The target is the RNA chaperone Hfq from Spirochaetia.

Target sequence: MSTRQHRSDQDQIIEKAKKKASRLTLYLKNGVPVRGKVMAHDSHTVYVITDKSPTLVFKHSISSVFPVRHPVPGKP

Starting antibody Fv, with heavy (H:) and light (L:) chains each numbered sequentially: VH: QVQLVQSGAEVKKPGASVKVSCKAFGYTSTRYFIHWVRQAPGQGLEWVGWIFIYNGNTNYAQKFQGRVTMTRDTSISTAYMELSRLRSDDTAVYYCARQNGKYIAFDIWGQGTMVTVSS VL: DIQMTQSPSSVSASVGDRVTIACRASESIGNDLNWYQQRPGKAPQLLIYAASNLQSGVPSRFSGSGSGTDFTLTINSLQPEDFATYYCQQTDSLPFTFGGGTKLEIK

Here is the predicted structure of the unmutated complex.
Amino acid sequence: MSTRQHRSDQDQIIEKAKKKASRLTLYLKNGVPVRGKVMAHDSHTVYVITDKSPTLVFKHSISSVFPVRHPVPGKP
Amino acid sequence: QVQLVQSGAEVKKPGASVKVSCKAFGYTSTRYFIHWVRQAPGQGLEWVGWIFIYNGNTNYAQKFQGRVTMTRDTSISTAYMELSRLRSDDTAVYYCARQNGKYIAFDIWGQGTMVTVSS
Amino acid sequence: DIQMTQSPSSVSASVGDRVTIACRASESIGNDLNWYQQRPGKAPQLLIYAASNLQSGVPSRFSGSGSGTDFTLTINSLQPEDFATYYCQQTDSLPFTFGGGTKLEIK
């Protein structure tokens, strides 16, 4: 129950970000962060435009997701 | 080498629908976005929406939500935009454009498809 | 929606001139700004992406600068093929919006 609820909550955050092309940080299960604009997703994957390159992330590899504020140039 | 080729001009009456195609050449994968941008005669550019060719995911500008449908057929490398319940102010050239891989920027454009809506 | 304001709306210039075109966003867009050139009867072509990066194949006389809300396209030593309409575009948030355009005409 909690695992399905957790995955459903993650999918809601991802869908909200995709609708705005807004930025998220996706923490992978190995601790690696993927940060960028969410452009697309389906039942198994999320497509993210990052600083380095576009990245297709498999949802089963995600441990957590966080919204990211847009950085203003010259400010932290 | 990468190229987008669009279907020919269309003349429609108010209330009809139009479906414009955009065929991609020289691609090595389906992991790309096609955007649609329109330009009314003598006017600027207006973003309509996008489709991710890999999985068919779409996003539409709110003003077109409910009237536009974007689809693709990966077997023939073709994206489509269908606009329904046409009005005279939908008269425009409709472009398809590919998103740059690293940034959201449109680096390859189709030649445009003129859609004229007149009674 | 983020509004993009271009100035001037038109400019007359001669071959060899330096031209500067401004684009202002109604709110901060970081560096998520592109510049396009559109010749009459043709599709737009990408010149600059992410505010300052020159697209492959674009002559080095084109340059972009700015961040946040104020952006500039500069064309050094105008050539005959540069007489066109120029558009800025923000890609920070949906809907992606274009400026109203700047028409560059031969004097």

Every structure and every shift in binding described here is a computational prediction, and none has been checked by experiment.

## Round 1: H:Asn57

Problem: In CDR-H2, H:Asn57 rests against target Lys18 and Ala40 and hydrogen-bonds to the backbone of target His41. What does arginine in place of H:Asn57 do?

Solution: Predicted affinity falls sharply, and no reliable complex emerges. A long, positive side chain probably fits poorly beside the target's positive Lys18. The starting design remains the parent sequence, on which swaps are made until one outperforms it.

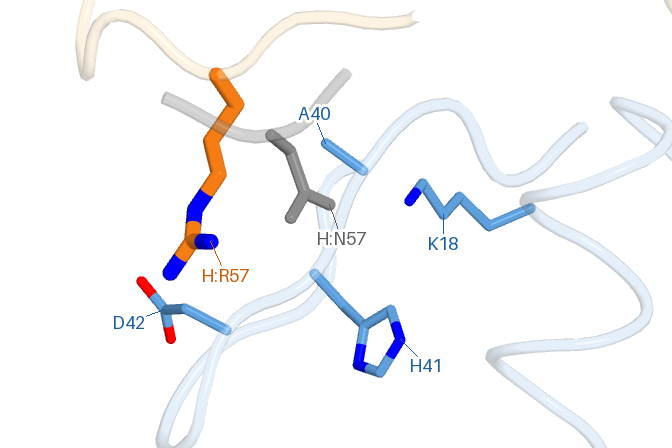
Arginine (orange) in place of H:Asn57 (gray), with target Lys18, Ala40, His41 and Asp42 (blue). In every panel, a dashed line is a polar contact in that particular model; the text follows the consensus of the predictions, so the two can differ.

## Round 2: H:Phe52

Problem: The ring of H:Phe52 in CDR-H2 lies against target Ala40 and Tyr47. How does histidine in its place fare?

Solution: It badly underperforms in silico, leaving the binding geometry uncertain. This patch likely prefers a hydrophobic ring to a smaller, polar one.

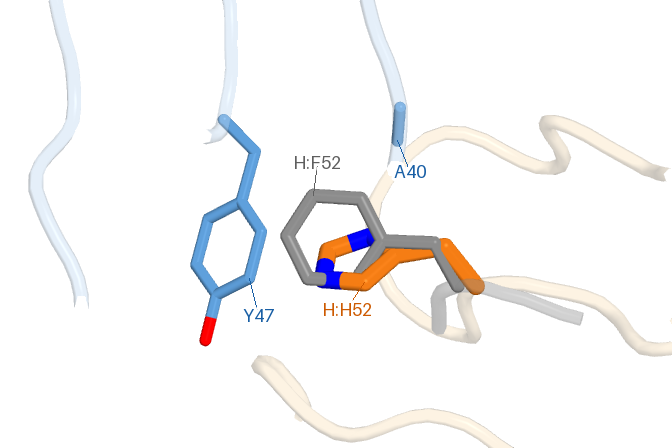
Histidine in place of H:Phe52, with target Ala40 and Tyr47.

## Round 3: L:Asp32

Problem: L:Asp32 in CDR-L1 forms salt bridges with target Arg23 and Lys37. What happens with proline in its place?

Solution: Predicted binding is essentially unchanged, so the parent sequence stays. Proline makes no lasting contact, L:Asp92 loses its bridge to target Arg23, and H:Trp50 leaves target Ala21, while H:Arg31 gains contact with target Leu56. These salt bridges may contribute little overall.

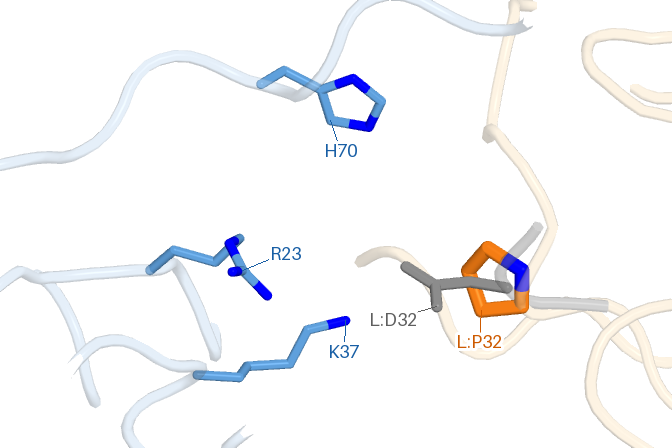
Proline in place of L:Asp32, with target Arg23, Lys37 and His70.

## Round 4: H:Phe33

Problem: H:Phe33 in CDR-H1 sits against target Met39, Ala40 and Tyr47. What comes of tyrosine in its place?

Solution: Predicted binding is greatly reduced, and the antibody cannot be placed with confidence. Tyrosine adds only a hydroxyl, suggesting that this hydrophobic spot resists extra bulk or polarity.

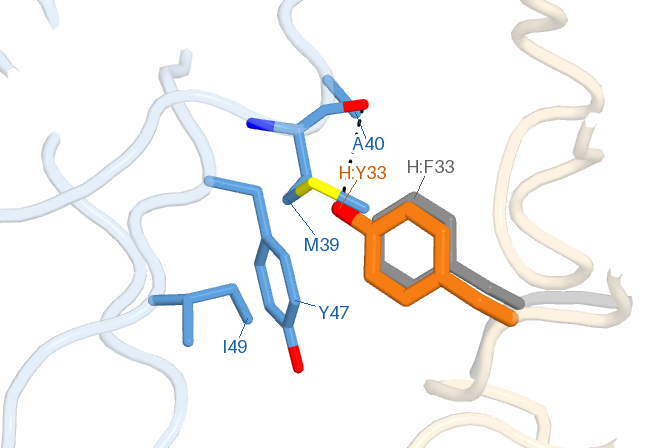
Tyrosine in place of H:Phe33, with target Met39, Ala40, Tyr47 and Ile49.

## Round 5: H:Asn59

Problem: H:Asn59 in CDR-H2 leans on target Lys18 and hydrogen-bonds to its backbone. How does tyrosine in place of H:Asn59 compare?

Solution: Predicted affinity falls. The modelled complex is too uncertain to read, but a bulky ring probably cannot reproduce the short amide's hydrogen bond.

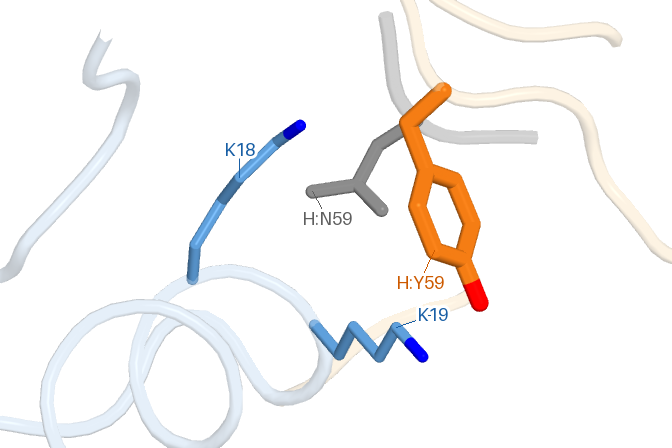
Tyrosine in place of H:Asn59, with target Lys18 and Lys19.

## Round 6: H:Asn55

Problem: H:Asn55 in CDR-H2 only grazes target Ala40, His41 and Asp42. What follows from arginine in its place?

Solution: The swap underperforms in silico by a wide margin and yields no dependable structure. Arginine could in principle pair with target Asp42, but it may be too large here.

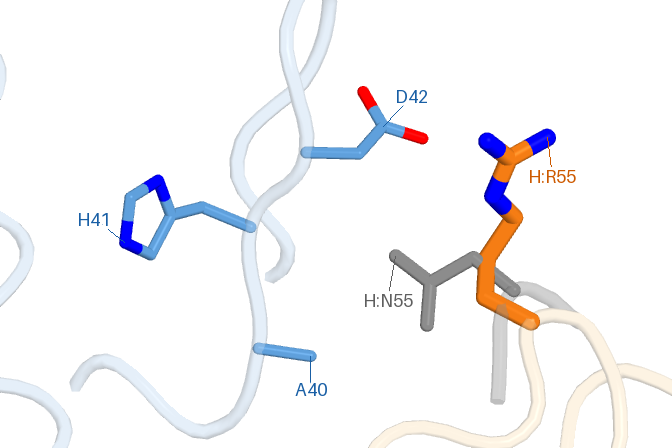
Arginine in place of H:Asn55, with target Ala40, His41 and Asp42.

## Round 7: H:Asn57

Problem: H:Asn57 touches target Lys18 and Ala40 and bonds to the backbone of target His41. What does aspartate in its place do?

Solution: Predicted affinity rises sharply, and this variant becomes the parent sequence. H:Asp57 forms a salt bridge with target Lys18 while keeping the Ala40 contact and the His41 hydrogen bond. Elsewhere, H:Arg31 meets target Leu56 and L:Asp92 loses its bridge to target Arg23. The gain probably comes from adding a complementary charge with almost no change in shape.

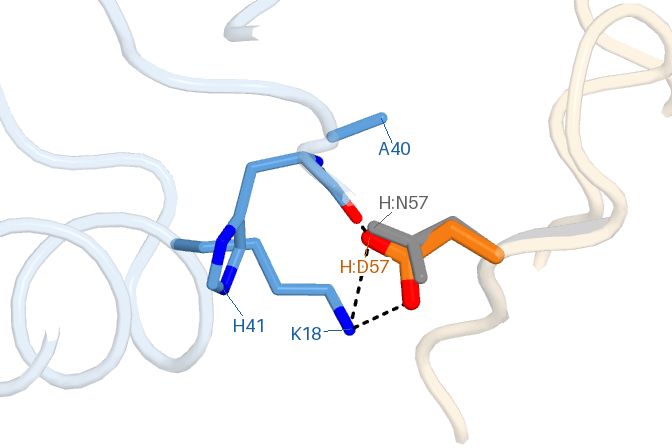
Aspartate in place of H:Asn57, with target Lys18, Ala40 and His41.

## Round 8: H:Asn55

Problem: In the new parent sequence, H:Asn55 touches and hydrogen-bonds to target Asp42. How does tyrosine in its place fare?

Solution: Predicted binding is greatly reduced, even though tyrosine reaches target Ala40, His41, Asp42 and Leu56 and hydrogen-bonds to target Thr45. H:Arg31 and H:Tyr54 both lose target Leu56, and packing against target Lys18 passes from H:Asn59 to H:Asp57. A large residue here seems to displace its neighbours, at a cost its own contacts do not repay.

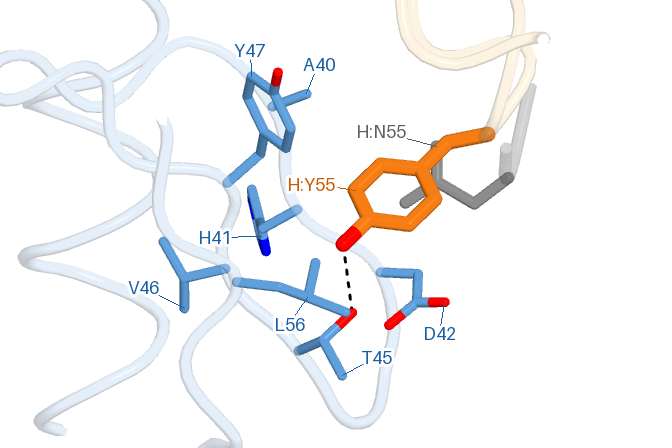
Tyrosine in place of H:Asn55, with target Ala40, His41, Asp42, Thr45 and Leu56.

## Round 9: H:Thr58

Problem: H:Thr58 in CDR-H2 hydrogen-bonds to target Lys18 through its own backbone. What is the effect of aspartate in its place?

Solution: Predicted binding is about the same, and the swap is not kept. The hydrogen bond persists, presumably because a backbone contact depends little on the side chain.

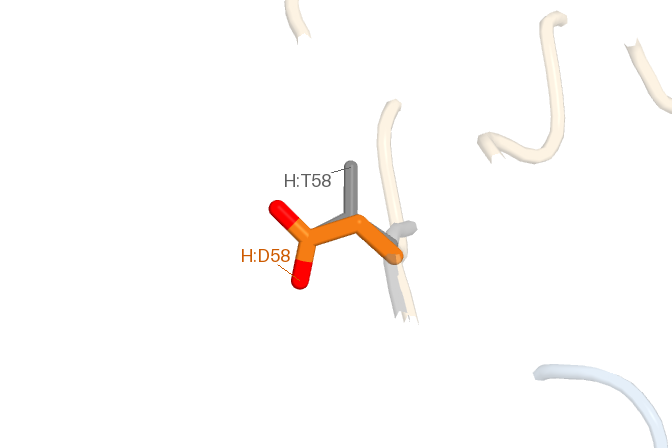
Aspartate in place of H:Thr58, with no target residue near enough to draw.

## Round 10: H:Asp57

Problem: H:Asp57 pairs with target Lys18, touches Ala40 and bonds to the His41 backbone. What happens with tyrosine in its place?

Solution: Predicted affinity falls steeply, with no trustworthy binding arrangement. Tyrosine removes the negative charge and, like arginine, is probably too bulky for the site.

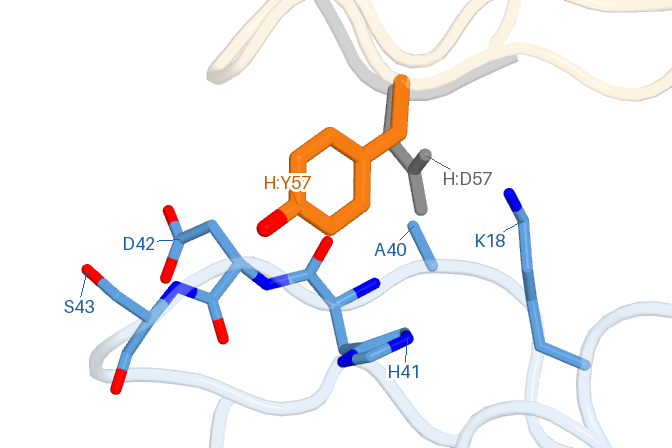
Tyrosine in place of H:Asp57, overlaid on the parent's pose, with target Lys18, Ala40, His41, Asp42 and Ser43.

## Round 11: H:Ile104

Problem: H:Ile104 in CDR-H3 presses against target Met39. How does proline in its place compare?

Solution: The variant underperforms in silico. Proline contacts target Lys37 instead, and L:Asp92 regains its bridge to target Arg23. Losing the hydrophobic contact with Met39 is a likely cause, though proline may also strain the loop.

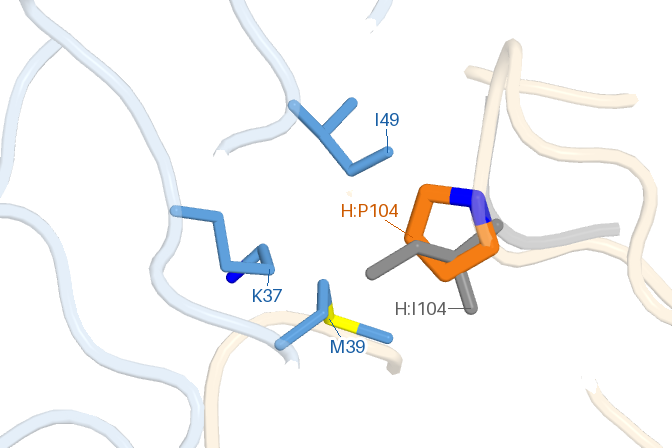
Proline in place of H:Ile104, with target Lys37, Met39 and Ile49.

## Round 12: H:Asp57

Problem: H:Asp57 still engages target Lys18, Ala40 and His41. What does serine in its place do?

Solution: Predicted binding is reduced. Serine keeps the Ala40 contact but makes neither the salt bridge nor the hydrogen bond, so small size alone appears insufficient.

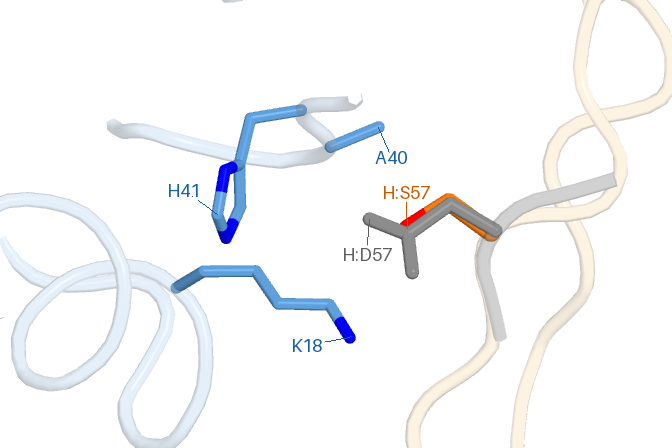
Serine in place of H:Asp57, with target Lys18, Ala40 and His41.

## Round 13: H:Gly101

Problem: H:Gly101 in CDR-H3 lightly brushes target Ile49 and Pro54. What comes of leucine in its place?

Solution: Predicted affinity falls. Leucine only skims target Tyr47, Ile49 and Pro54, so it may cost the loop glycine's flexibility without supplying firm packing.

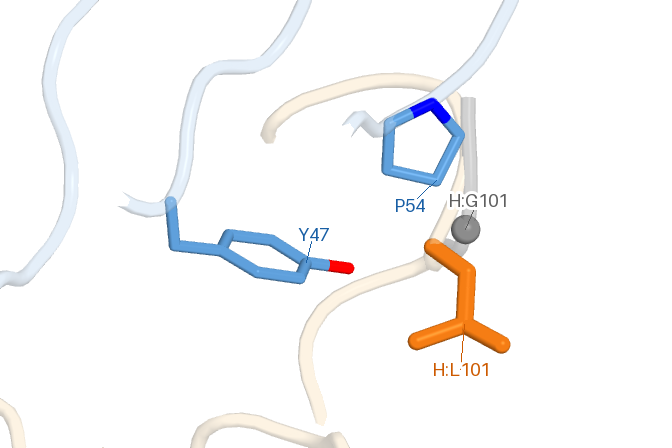
Leucine in place of H:Gly101, with target Tyr47 and Pro54.

## Round 14: H:Gly101

Problem: Alanine in place of H:Gly101 adds just a methyl group near target Ile49 and Pro54. How does it fare?

Solution: It too underperforms in silico. Alanine makes only glancing contact with target Tyr47 and Pro54, while L:Asp92 recovers its bridge to target Arg23. The contacts do not explain the loss, but the loop may need a backbone shape that glycine adopts most easily.

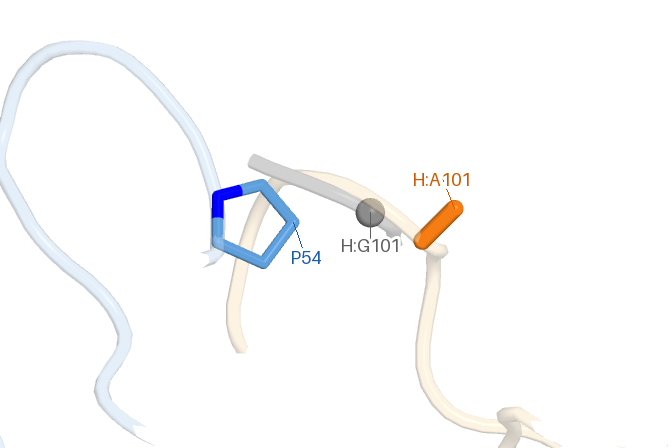
Alanine in place of H:Gly101, with target Pro54.

## Round 15: H:Gln99

Problem: H:Gln99 in CDR-H3 lies just within reach of target Met39 and Ile49. What is the effect of glutamate in its place?

Solution: Predicted binding is strongly reduced. The same faint contacts remain and do not account for the drop. One plausible reason is the cost of burying a charge beside hydrophobic residues.

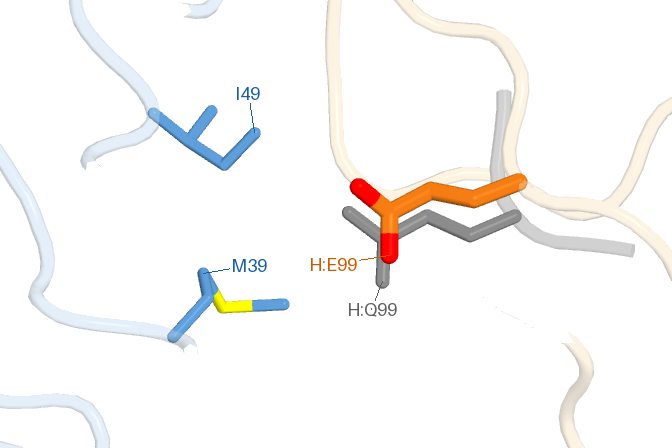
Glutamate in place of H:Gln99, with target Met39 and Ile49.

## Round 16: H:Phe33

Problem: H:Phe33 contacts target Met39, Ala40 and Tyr47. What happens with leucine in its place?

Solution: The variant outperforms the parent sequence in silico and replaces it. Leucine keeps target Met39 and Tyr47 but gives up Ala40. The backbone of H:Arg31 now hydrogen-bonds to target Tyr47, and H:Phe52 reaches target Leu56. A smaller hydrophobic residue may let the loops settle closer, which also fits the result with tyrosine.

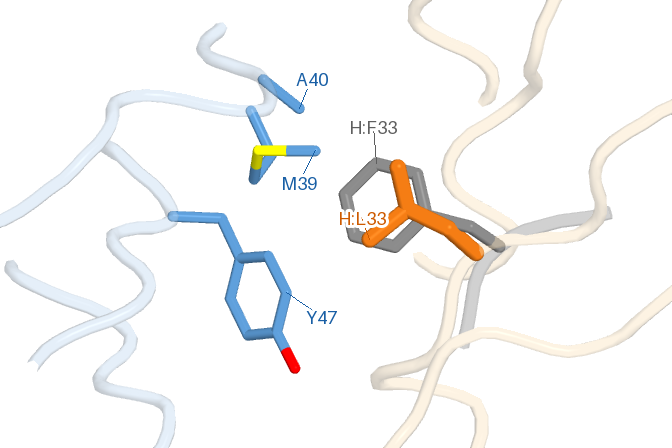
Leucine in place of H:Phe33, with target Met39, Ala40 and Tyr47.

## Round 17: H:Trp50

Problem: H:Trp50 in CDR-H2 lies against target Met39 and hydrogen-bonds to its backbone. How does tyrosine in place of H:Trp50 compare?

Solution: Predicted binding is improved, and the swap is kept. Tyrosine preserves both interactions, while H:Gln99 and L:Phe96 now also pack against target Met39. The slimmer ring probably leaves them room to close in.

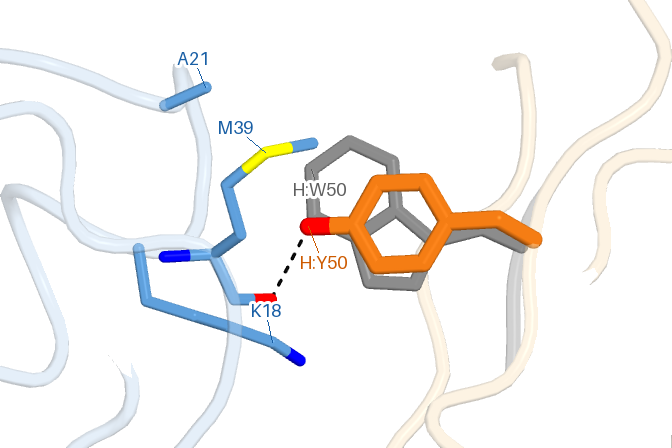
Tyrosine in place of H:Trp50, with target Lys18, Ala21 and Met39.

## What the predictions favor

The best design in the series carries aspartate in place of H:Asn57, leucine in place of H:Phe33 and tyrosine in place of H:Trp50. It far outperforms the starting design in silico, and its interface is modelled with confidence.

Final sequence: VH: QVQLVQSGAEVKKPGASVKVSCKAFGYTSTRYLIHWVRQAPGQGLEWVGYIFIYNGDTNYAQKFQGRVTMTRDTSISTAYMELSRLRSDDTAVYYCARQNGKYIAFDIWGQGTMVTVSS VL: DIQMTQSPSSVSASVGDRVTIACRASESIGNDLNWYQQRPGKAPQLLIYAASNLQSGVPSRFSGSGSGTDFTLTINSLQPEDFATYYCQQTDSLPFTFGGGTKLEIK

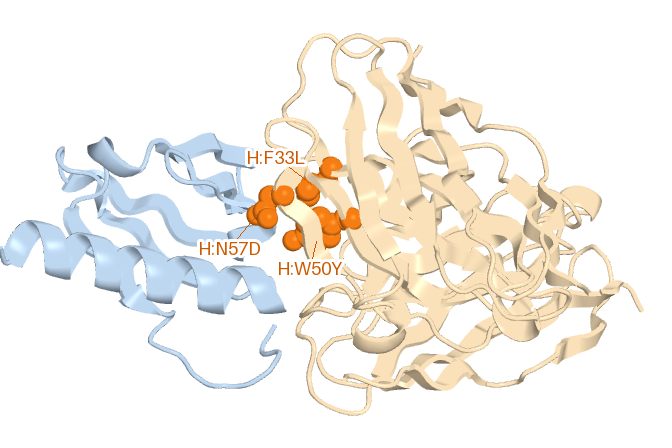
The whole final complex, with the target pale blue, the antibody pale orange and the swapped side chains as orange spheres.

The predictions favor a close, uncharged fit around target Met39 and Tyr47. That means a modest hydrophobic residue at H:33, a hydrogen-bonding aromatic slimmer than tryptophan at H:50, phenylalanine at H:52 and isoleucine at H:104. Beside this patch, target Lys18 is best served by a short acidic side chain at H:57, the source of the largest predicted gain. Asparagines at H:55 and H:59 supply hydrogen bonds to target Asp42 and the Lys18 backbone.

The predictions disfavor bulky residues at H:55, H:57 and H:59, more polar rings at H:33 and H:52, a negative charge at H:99, proline at H:104, and even a small side chain in place of H:Gly101. L:32 and H:58 each tolerate the one swap tried. Overall, matching size and charge to each site appears to matter more than adding contacts.